Fitting a minibinder to the Vps25 subunit of Kipferlia bialata ESCRT-II

This site poses a problem of mixed chemistry. Leucines and tryptophans lie along a helix crowded with arginines and histidines, next to a loop that is part polar and part greasy. A binder has to cover the nonpolar surface while leaving the charged groups with partners or water.

The target is the Vps25 subunit of ESCRT-II from Kipferlia bialata: MSPSSASPPLTPSLQRVAEMRQRQTHLWGELVLRWCRHHNVKLLTVSEAASSDLFTNKDINRSLPRDAIVHVLDSLELTGHAEWEGDNKERCTVMWRSVSAWGDKVMQWANRTGYMGSIVTVSMIVDDEDDAKSELYGLESEILSKVLLHLFKQGRCDLVGYAPGQRVTGDTGVKFLTA

The starting design is a helical minibinder of 73 residues: MSKEDLEEFLDSLIEVFANEDKFESLSDEAKDKIFNKIMKAMPFLDDDNELSEEELDALFEALEKLKEKAKKQ

Folding the sequences together gives this model.
């Protein structure tokens, strides 16, 4: 179905430009995910990111303006790889792994640390000082909440001191279940 | 951008995306150098493109195929 509001000769050109911009946005999104993974940045603050070497290259004097950065992060949110905190488009949680892949990492942690079948707190999972360089260190509670609910639906964990509709906090208990 | 610059850009993207384990095993300095090469050539969103439509199509297709192979778990 053709767009009913399209202008004749300029509409195909504008549509192609929009498609090219969308592809560039996706490329930027892919880079953001890998850059954040490399630096273990799970919470990206737009004003700080704007001056970082992710979005500013001082050698060639180029930088992405804030609106472009927000557009890239909006695109990542649409694909489930980012989530804004609040409504001011300043703080964005970055998910370089799917919820399922994060779940696997959490189960690997529980198995590696010997906590399978025990009750641990969310704080123990994300603030393990002995494993401060792990990808789980500092994982935002909203991401971890989605991950834990995913594991719960799979029968891979139980949640203690948590009711549907409540937030997961550092004090929430998790019991990882053996198959 | 020059053909040499495009080839370097594509090679750098392949390094980042084609073999995640190999890339992650590199030193932090080596990873930074690869990201710097990519950032030098990145098409900026509010510019007239520095890559042609054909180059962007080929790049996107290559990235998607590499991501599919890398994510085949």
């Amino acid at each position: 179905m053709s767009p009913s509001s399209a202008s004749p000769p300029l509409t195909p050109s504008l549509q192609r430009v929009a498609e090219m911009r969308q592809r560039q946005t996706h490329l930027w999104g892919e880079l953001v995910l890998r850059w954040c993974r490399h630096h273990n940045v799970k919470l990206l603050t737009v004003s700080e990111a704007a001056s970082s070497d992710l979005f500013t290259n001082k050698d060639i004097n180029r930088s992405l303006p804030r609106d472009a950065i927000v557009h890239v992060l909006d695109s990542l949110e649409l694909t489930g790889h980012a989530e804004w905190e609040g409504d001011n488009k300043e703080r964005c949680t970055v998910m370089w792994r799917s919820v399922s892949a994060w779940g696997d990492k959490v189960m690997q942690w529980a198995n590696r640390t010997g906590y399978m079948g025990s009750i641990v707190t969310v704080s123990m999972i994300v603030d393990d000082e002995d494993d401060a360089k792990s990808e789980l260190y500092g994982l935002e509670s909203e991401i971890l909440s989605k991950v834990l609910l995913h594991l719960f639906k799979q029968g891979r964990c139980d949640l203690v001191g948590y009711a549907p509709g409540q937030r997961v906090t550092g004090d929430t208990g998790v019991k990882f279940l053996t198959a | 951008m020059s053909k040499e610059d495009l080839e370097e850009f594509l090679d750098s993207l392949i390094e980042v995306f084609a073999n995640e384990d190999k890339f992650e095993s590199l030193s932090d300095e080596a990873k930074d150098k690869i990201f710097n090469k990519i950032m030098k050539a990145m098409p900026f969103l509010d510019d007239d493109n520095e890559l042609s439509e054909e180059e962007l199509d080929a790049l996107f297709e290559a990235l998607e195929k590499l991501k599919e192979k890398a994510k085949k778990q």

All structures and binding outcomes here are computed, and none is measured. At the start, the binder's third helix lays F35, I38, M39 and M42 across the target's L27, W28, L31 and W35, while acidic binder residues meet target arginines on either side. Every mutation is in the binder, and each round is compared with the parent, the best design so far.

Round 1 introduces F23D, F44S and L45M, which are predicted to impair binding. In the parent, F44 rests against the target's W28 and R62 to L64, L45 also meets W28, and F23 only grazes target R34. The variant cannot be placed reliably, so its contacts are unknown. Losing two aromatic rings could cost both interface and internal packing.

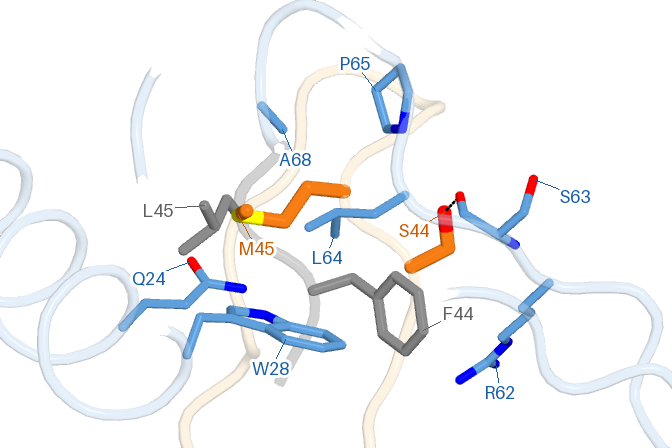
L45M and F44S near target Q24, W28, R62 and L64, with old side chains gray, new ones orange and target residues blue. Throughout, dashed lines are the polar contacts of just the one model drawn; only those that persist from model to model count as bonds in the text.

Round 2 pairs E50P with E53K, and the calculation strongly disfavors them. The parent's E50 and E53 form salt bridges with target R62 and R16, respectively. No dependable pose emerges, but proline removes one charge and lysine reverses the other, which plausibly suits this basic surface poorly.

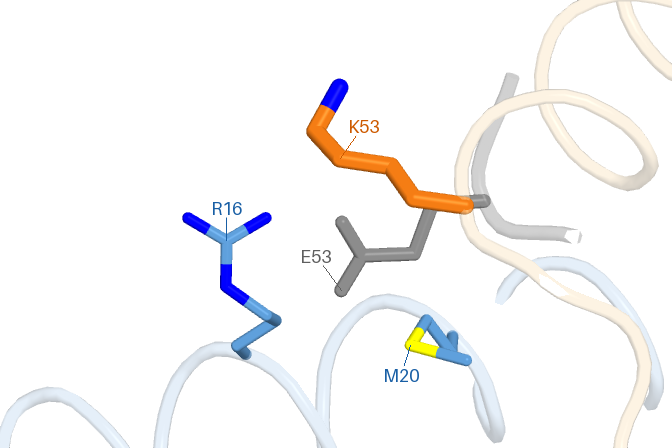
E53K beside target R16 and M20.

Round 3 brings I14E, D46E and D48E, together predicted to improve binding greatly. D46 hardly reached target R21, whereas the longer E46 forms a salt bridge with it, hydrogen bonds to target W28 and lies against L64. Positions 14 and 48 make no consistent contact before or after. Nearby, binder M39 shifts from target W28 to L31, and binder K40 engages the target loop at N57 and D59. The extra reach of E46 is the likeliest explanation, though it is not tested alone. All three mutations carry forward.

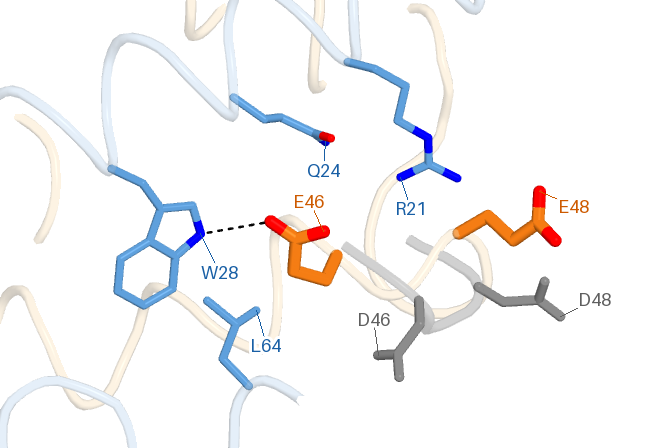
D46E and D48E, with the old binder laid onto the new pose, and target R21, Q24, W28 and L64.

In round 4, F17Y and F60W are predicted to impair binding severely. The parent's F17 sits against target L27, E30 and L31, and its F60 against M20, R23, Q24 and L27. The variant has no trustworthy placement. An added hydroxyl or a larger ring may be hard to accommodate where phenylalanine already fits.

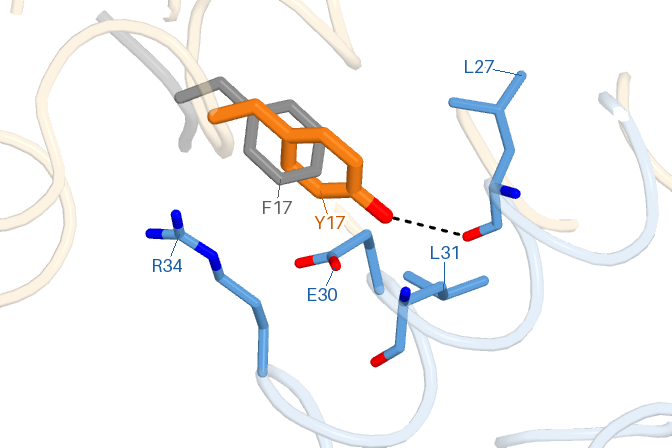
F17Y among target L27, E30, L31 and R34.

Round 5 combines F17L, M39S and F44A and is heavily disfavored by the calculation. Of the target residues F17 touched, leucine keeps only L31. S39 retains target L54 but gives up L31 and W35, and A44 lets go of target I60. The pose shifts, and binder E46 loses its hydrogen bond to target W28. Shrinking three hydrophobic side chains at once probably leaves too little to seat the binder.

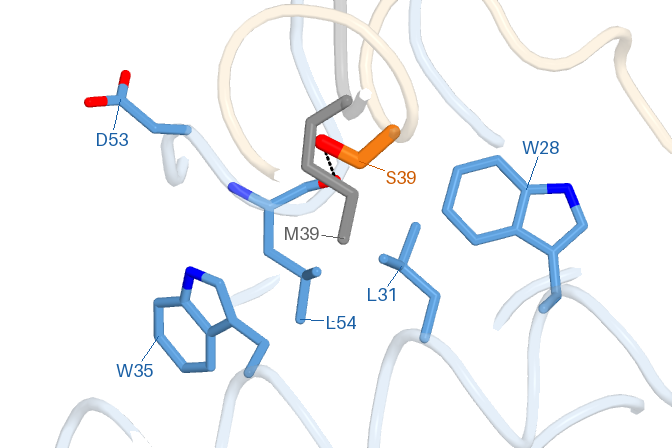
M39S near target W28, L31, W35, D53 and L54.

With F23H and L56I in round 6, the prediction is again for greatly impaired binding. Binder F23 only skims target R34, L56 rests on target M20, and the variant's position is uncertain. Such modest contacts do not explain the size of the loss; the binder's own packing may suffer.

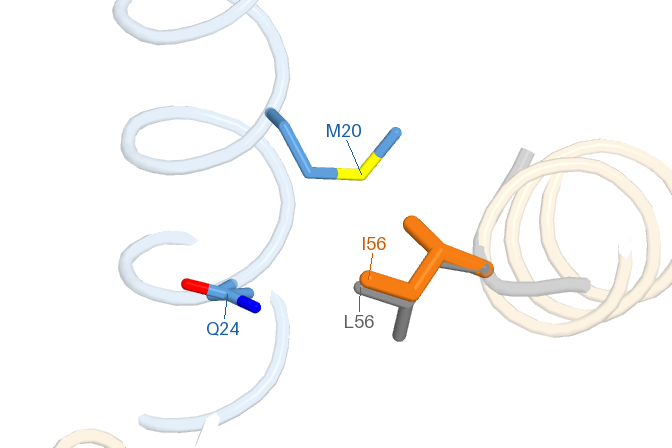
L56I near target M20 and Q24, with the variant laid onto the earlier design's pose.

Round 7 makes E24D, L56M and E64W, a set the calculation strongly disfavors. In the parent, E24 pairs with target R34 and R37, E64 with target R23, and L56 touches M20. No reliable complex results. Shortening one acid and replacing another with tryptophan may weaken the hold on these arginines, although the methionine could also contribute.

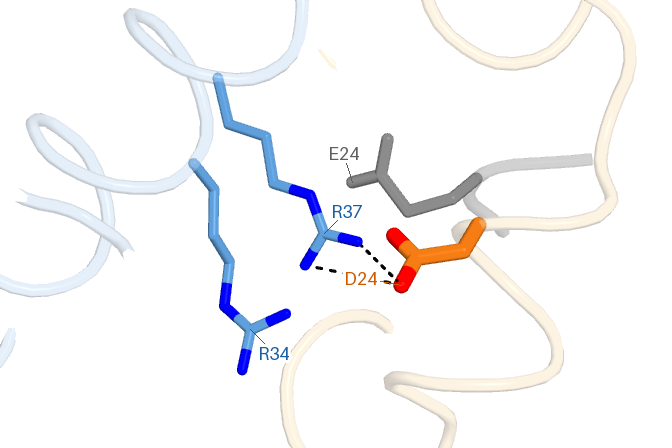
E24D beside target R34 and R37.

Round 8 tries D32E and P43L, which are predicted to improve binding. P43 touched only target R62, but leucine settles between W28 and the target loop, contacting F55, T56, N57, R62, S63 and L64. E32 keeps the aspartate's hydrogen bond to target H38 and adds one to H39, though it comes close to the like-charged target D53. Binder K40 loses its polar links to the loop and leans on target I60 instead. Filling the recess beside W28 looks like the main gain, but the two effects cannot be separated. Both mutations join the parent.

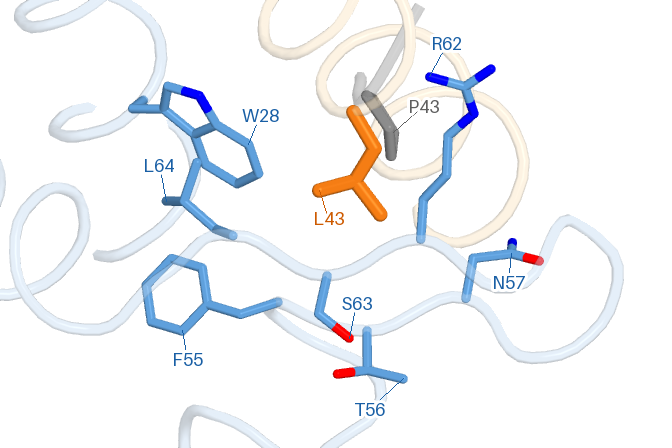
P43L among target W28, F55, T56, N57, R62, S63 and L64.

In round 9, D21E and E24M leave predicted binding about the same. M24 gives up the salt bridge to target R37 and lies along R34, R37 and H38. E21 picks up R37, which D21 did not, and binder E20 gains a bridge to target R34. The exchanges seem to balance, and the parent stays.

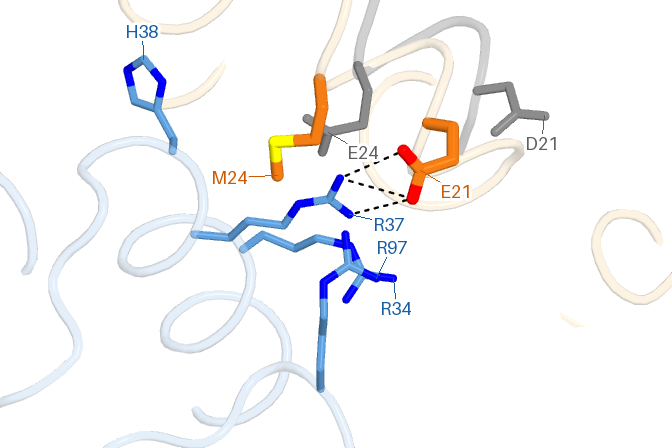
E24M and D21E with target R34, R37, H38 and R97.

Round 10 tests K3E, F17L and L51V, and the calculation disfavors them by a wide margin. E3 gains a salt bridge to target R16, while position 51 stays off the interface. L17 keeps target E30 and L31 but loses L27, and its backbone takes over the hydrogen bond to target R34 from binder V16. As in round 5, leucine fails to reach L27, which suggests that the phenylalanine ring matters.

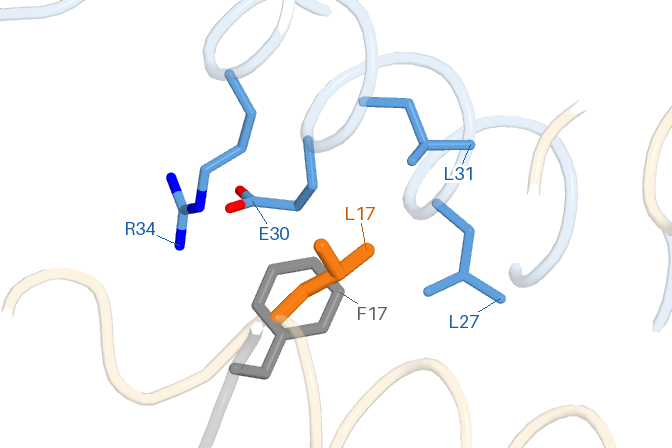
F17L against target L27, E30, L31 and R34.

Round 11, with F35L, M39S and E55Q, is predicted to impair binding. L35 trades target W35 for L31. S39 hydrogen bonds to the backbone of target D53 and L54, but abandons the methionine's packing against W28, L31 and W35. Position 55 has no lasting contact either way. The new polar bonds apparently do not repay the lost cover on the tryptophans.

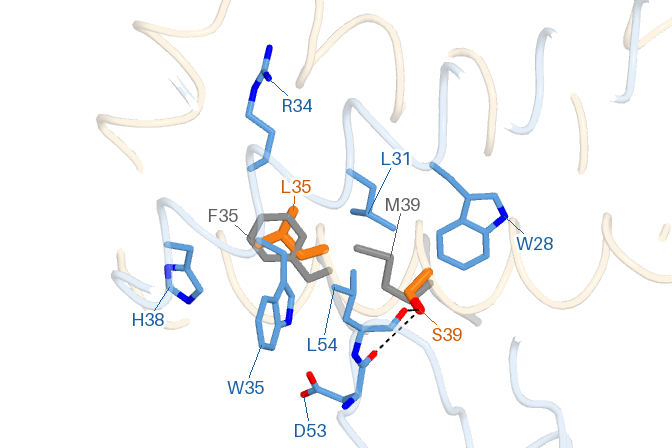
M39S and F35L near target W28, L31, W35, H38 and L54.

The mutations of round 12 are D47G, N49G and E55Q, and they are predicted to impair binding sharply. D47 formed a salt bridge with target R62, which glycine scarcely approaches. Positions 49 and 55 remain away from the target. Beyond the lost charge pair, two glycines may loosen the end of the third helix and the following loop.

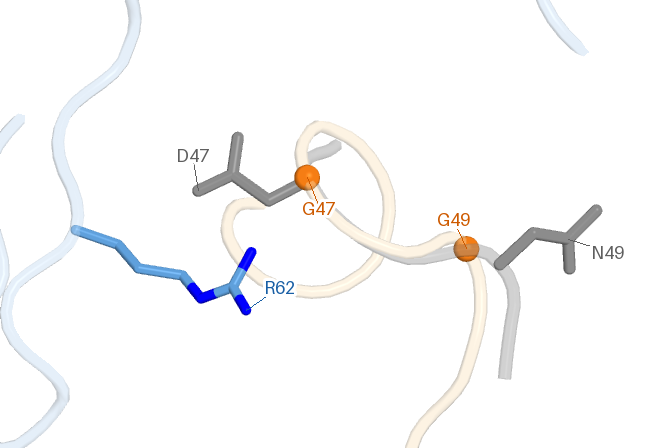
D47G and N49G near target R62.

Round 13 introduces F23L, M42I and E48K, which the calculation strongly disfavors. The parent's M42 spans target L27, W28 and L31, its E48 now pairs with target R62, and F23 still just brushes R34. The variant cannot be positioned with confidence. A branched isoleucine may fit poorly, and lysine could repel R62. This is also the third F23 replacement to accompany an uncertain pose, hinting at a structural role.

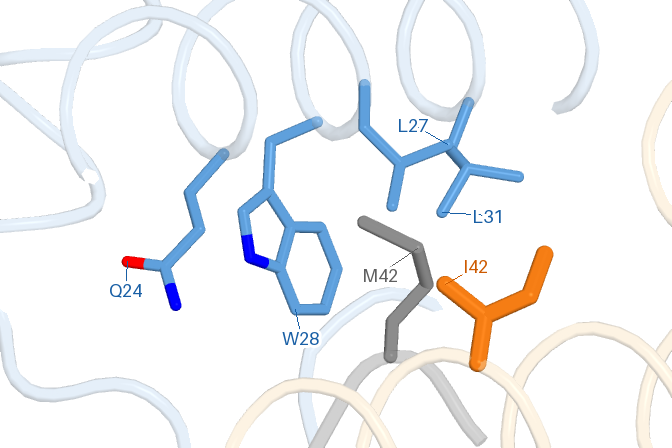
M42I beside target Q24, L27, W28 and L31.

In round 14, S2T, I38V and K40A are predicted to impair binding. Valine nearly loses the isoleucine's contact with target L31, and alanine falls back from target N57 and I60. Position 2 remains clear of the target. Neighboring binder residues gain some contacts, but these seem not to make up for the trimming.

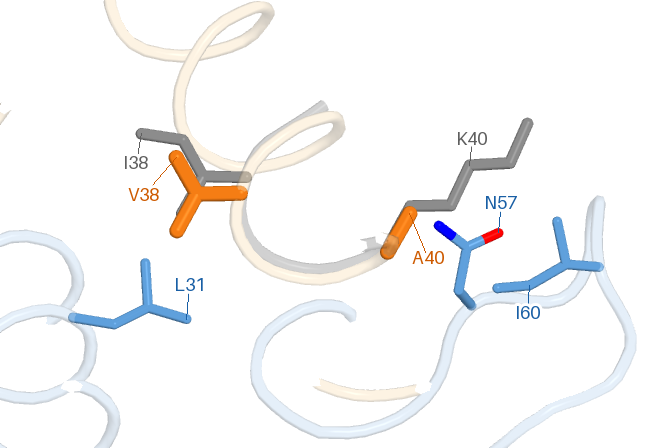
K40A and I38V with target L31, N57 and I60.

Round 15 combines E24M, K31I and N36K, with essentially no change in predicted binding. M24 again lies along target R34, R37 and H38, and I31 rests on H38 as the lysine did. K36 forms a salt bridge with target D59, where N36 merely grazed N57. That new pair brings no net gain, so the parent is kept.

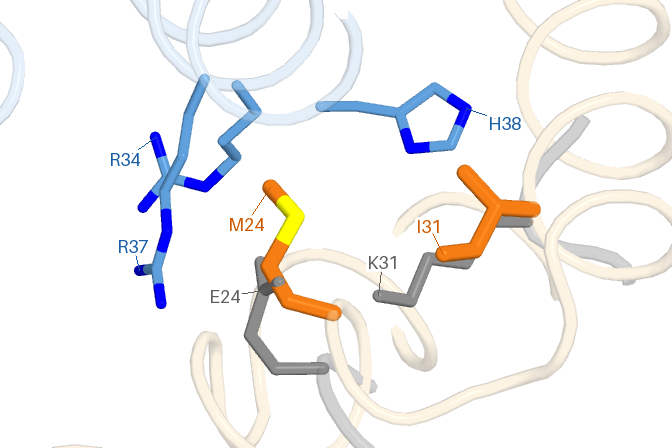
E24M and K31I near target R34, R37 and H38.

The best design is therefore the one from round 8, carrying I14E, D32E, P43L, D46E and D48E. It has a confidently modelled interface and is predicted to bind far better than the start.

Its sequence is: MSKEDLEEFLDSLEEVFANEDKFESLSDEAKEKIFNKIMKAMLFLEDENELSEEELDALFEALEKLKEKAKKQ

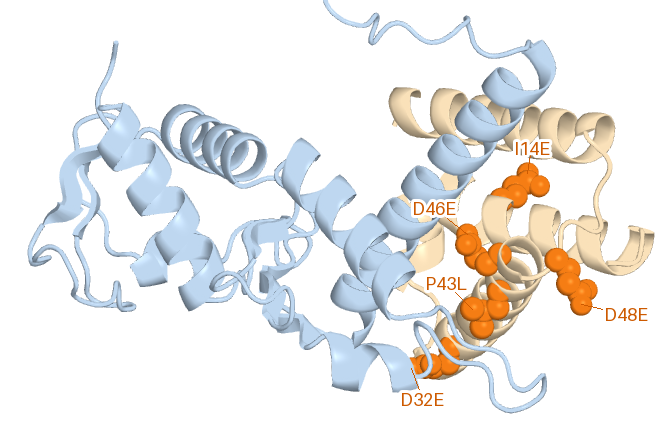
The whole final complex, target in pale blue and binder in pale orange, with side chains that differ from the start as orange spheres.

The predictions favor full-sized hydrophobic side chains over the target's L27, W28, L31 and W35, supplied by binder F17, F35, I38, M39, M42 and F60. They also favor leucine at binder position 43, between target W28 and the loop, and glutamates at 46 and 32, long enough to hydrogen bond with target W28 and with H38 and H39, respectively. Around this core, binder acids meet target arginines: E20 at R37, D47 and E48 at R62, and D57 at R23. Binder positions 24 and 31 appear to tolerate long or bulky nonpolar residues, though extra peripheral salt bridges do not guarantee a gain.

The calculation disfavors designs that shrink the hydrophobic core, enlarge the phenylalanines at binder positions 17 and 60, put lysine opposite target arginines, introduce glycine around binder position 47, or replace binder F23 or L56. Because mutations always come in groups, each of these preferences is an inference.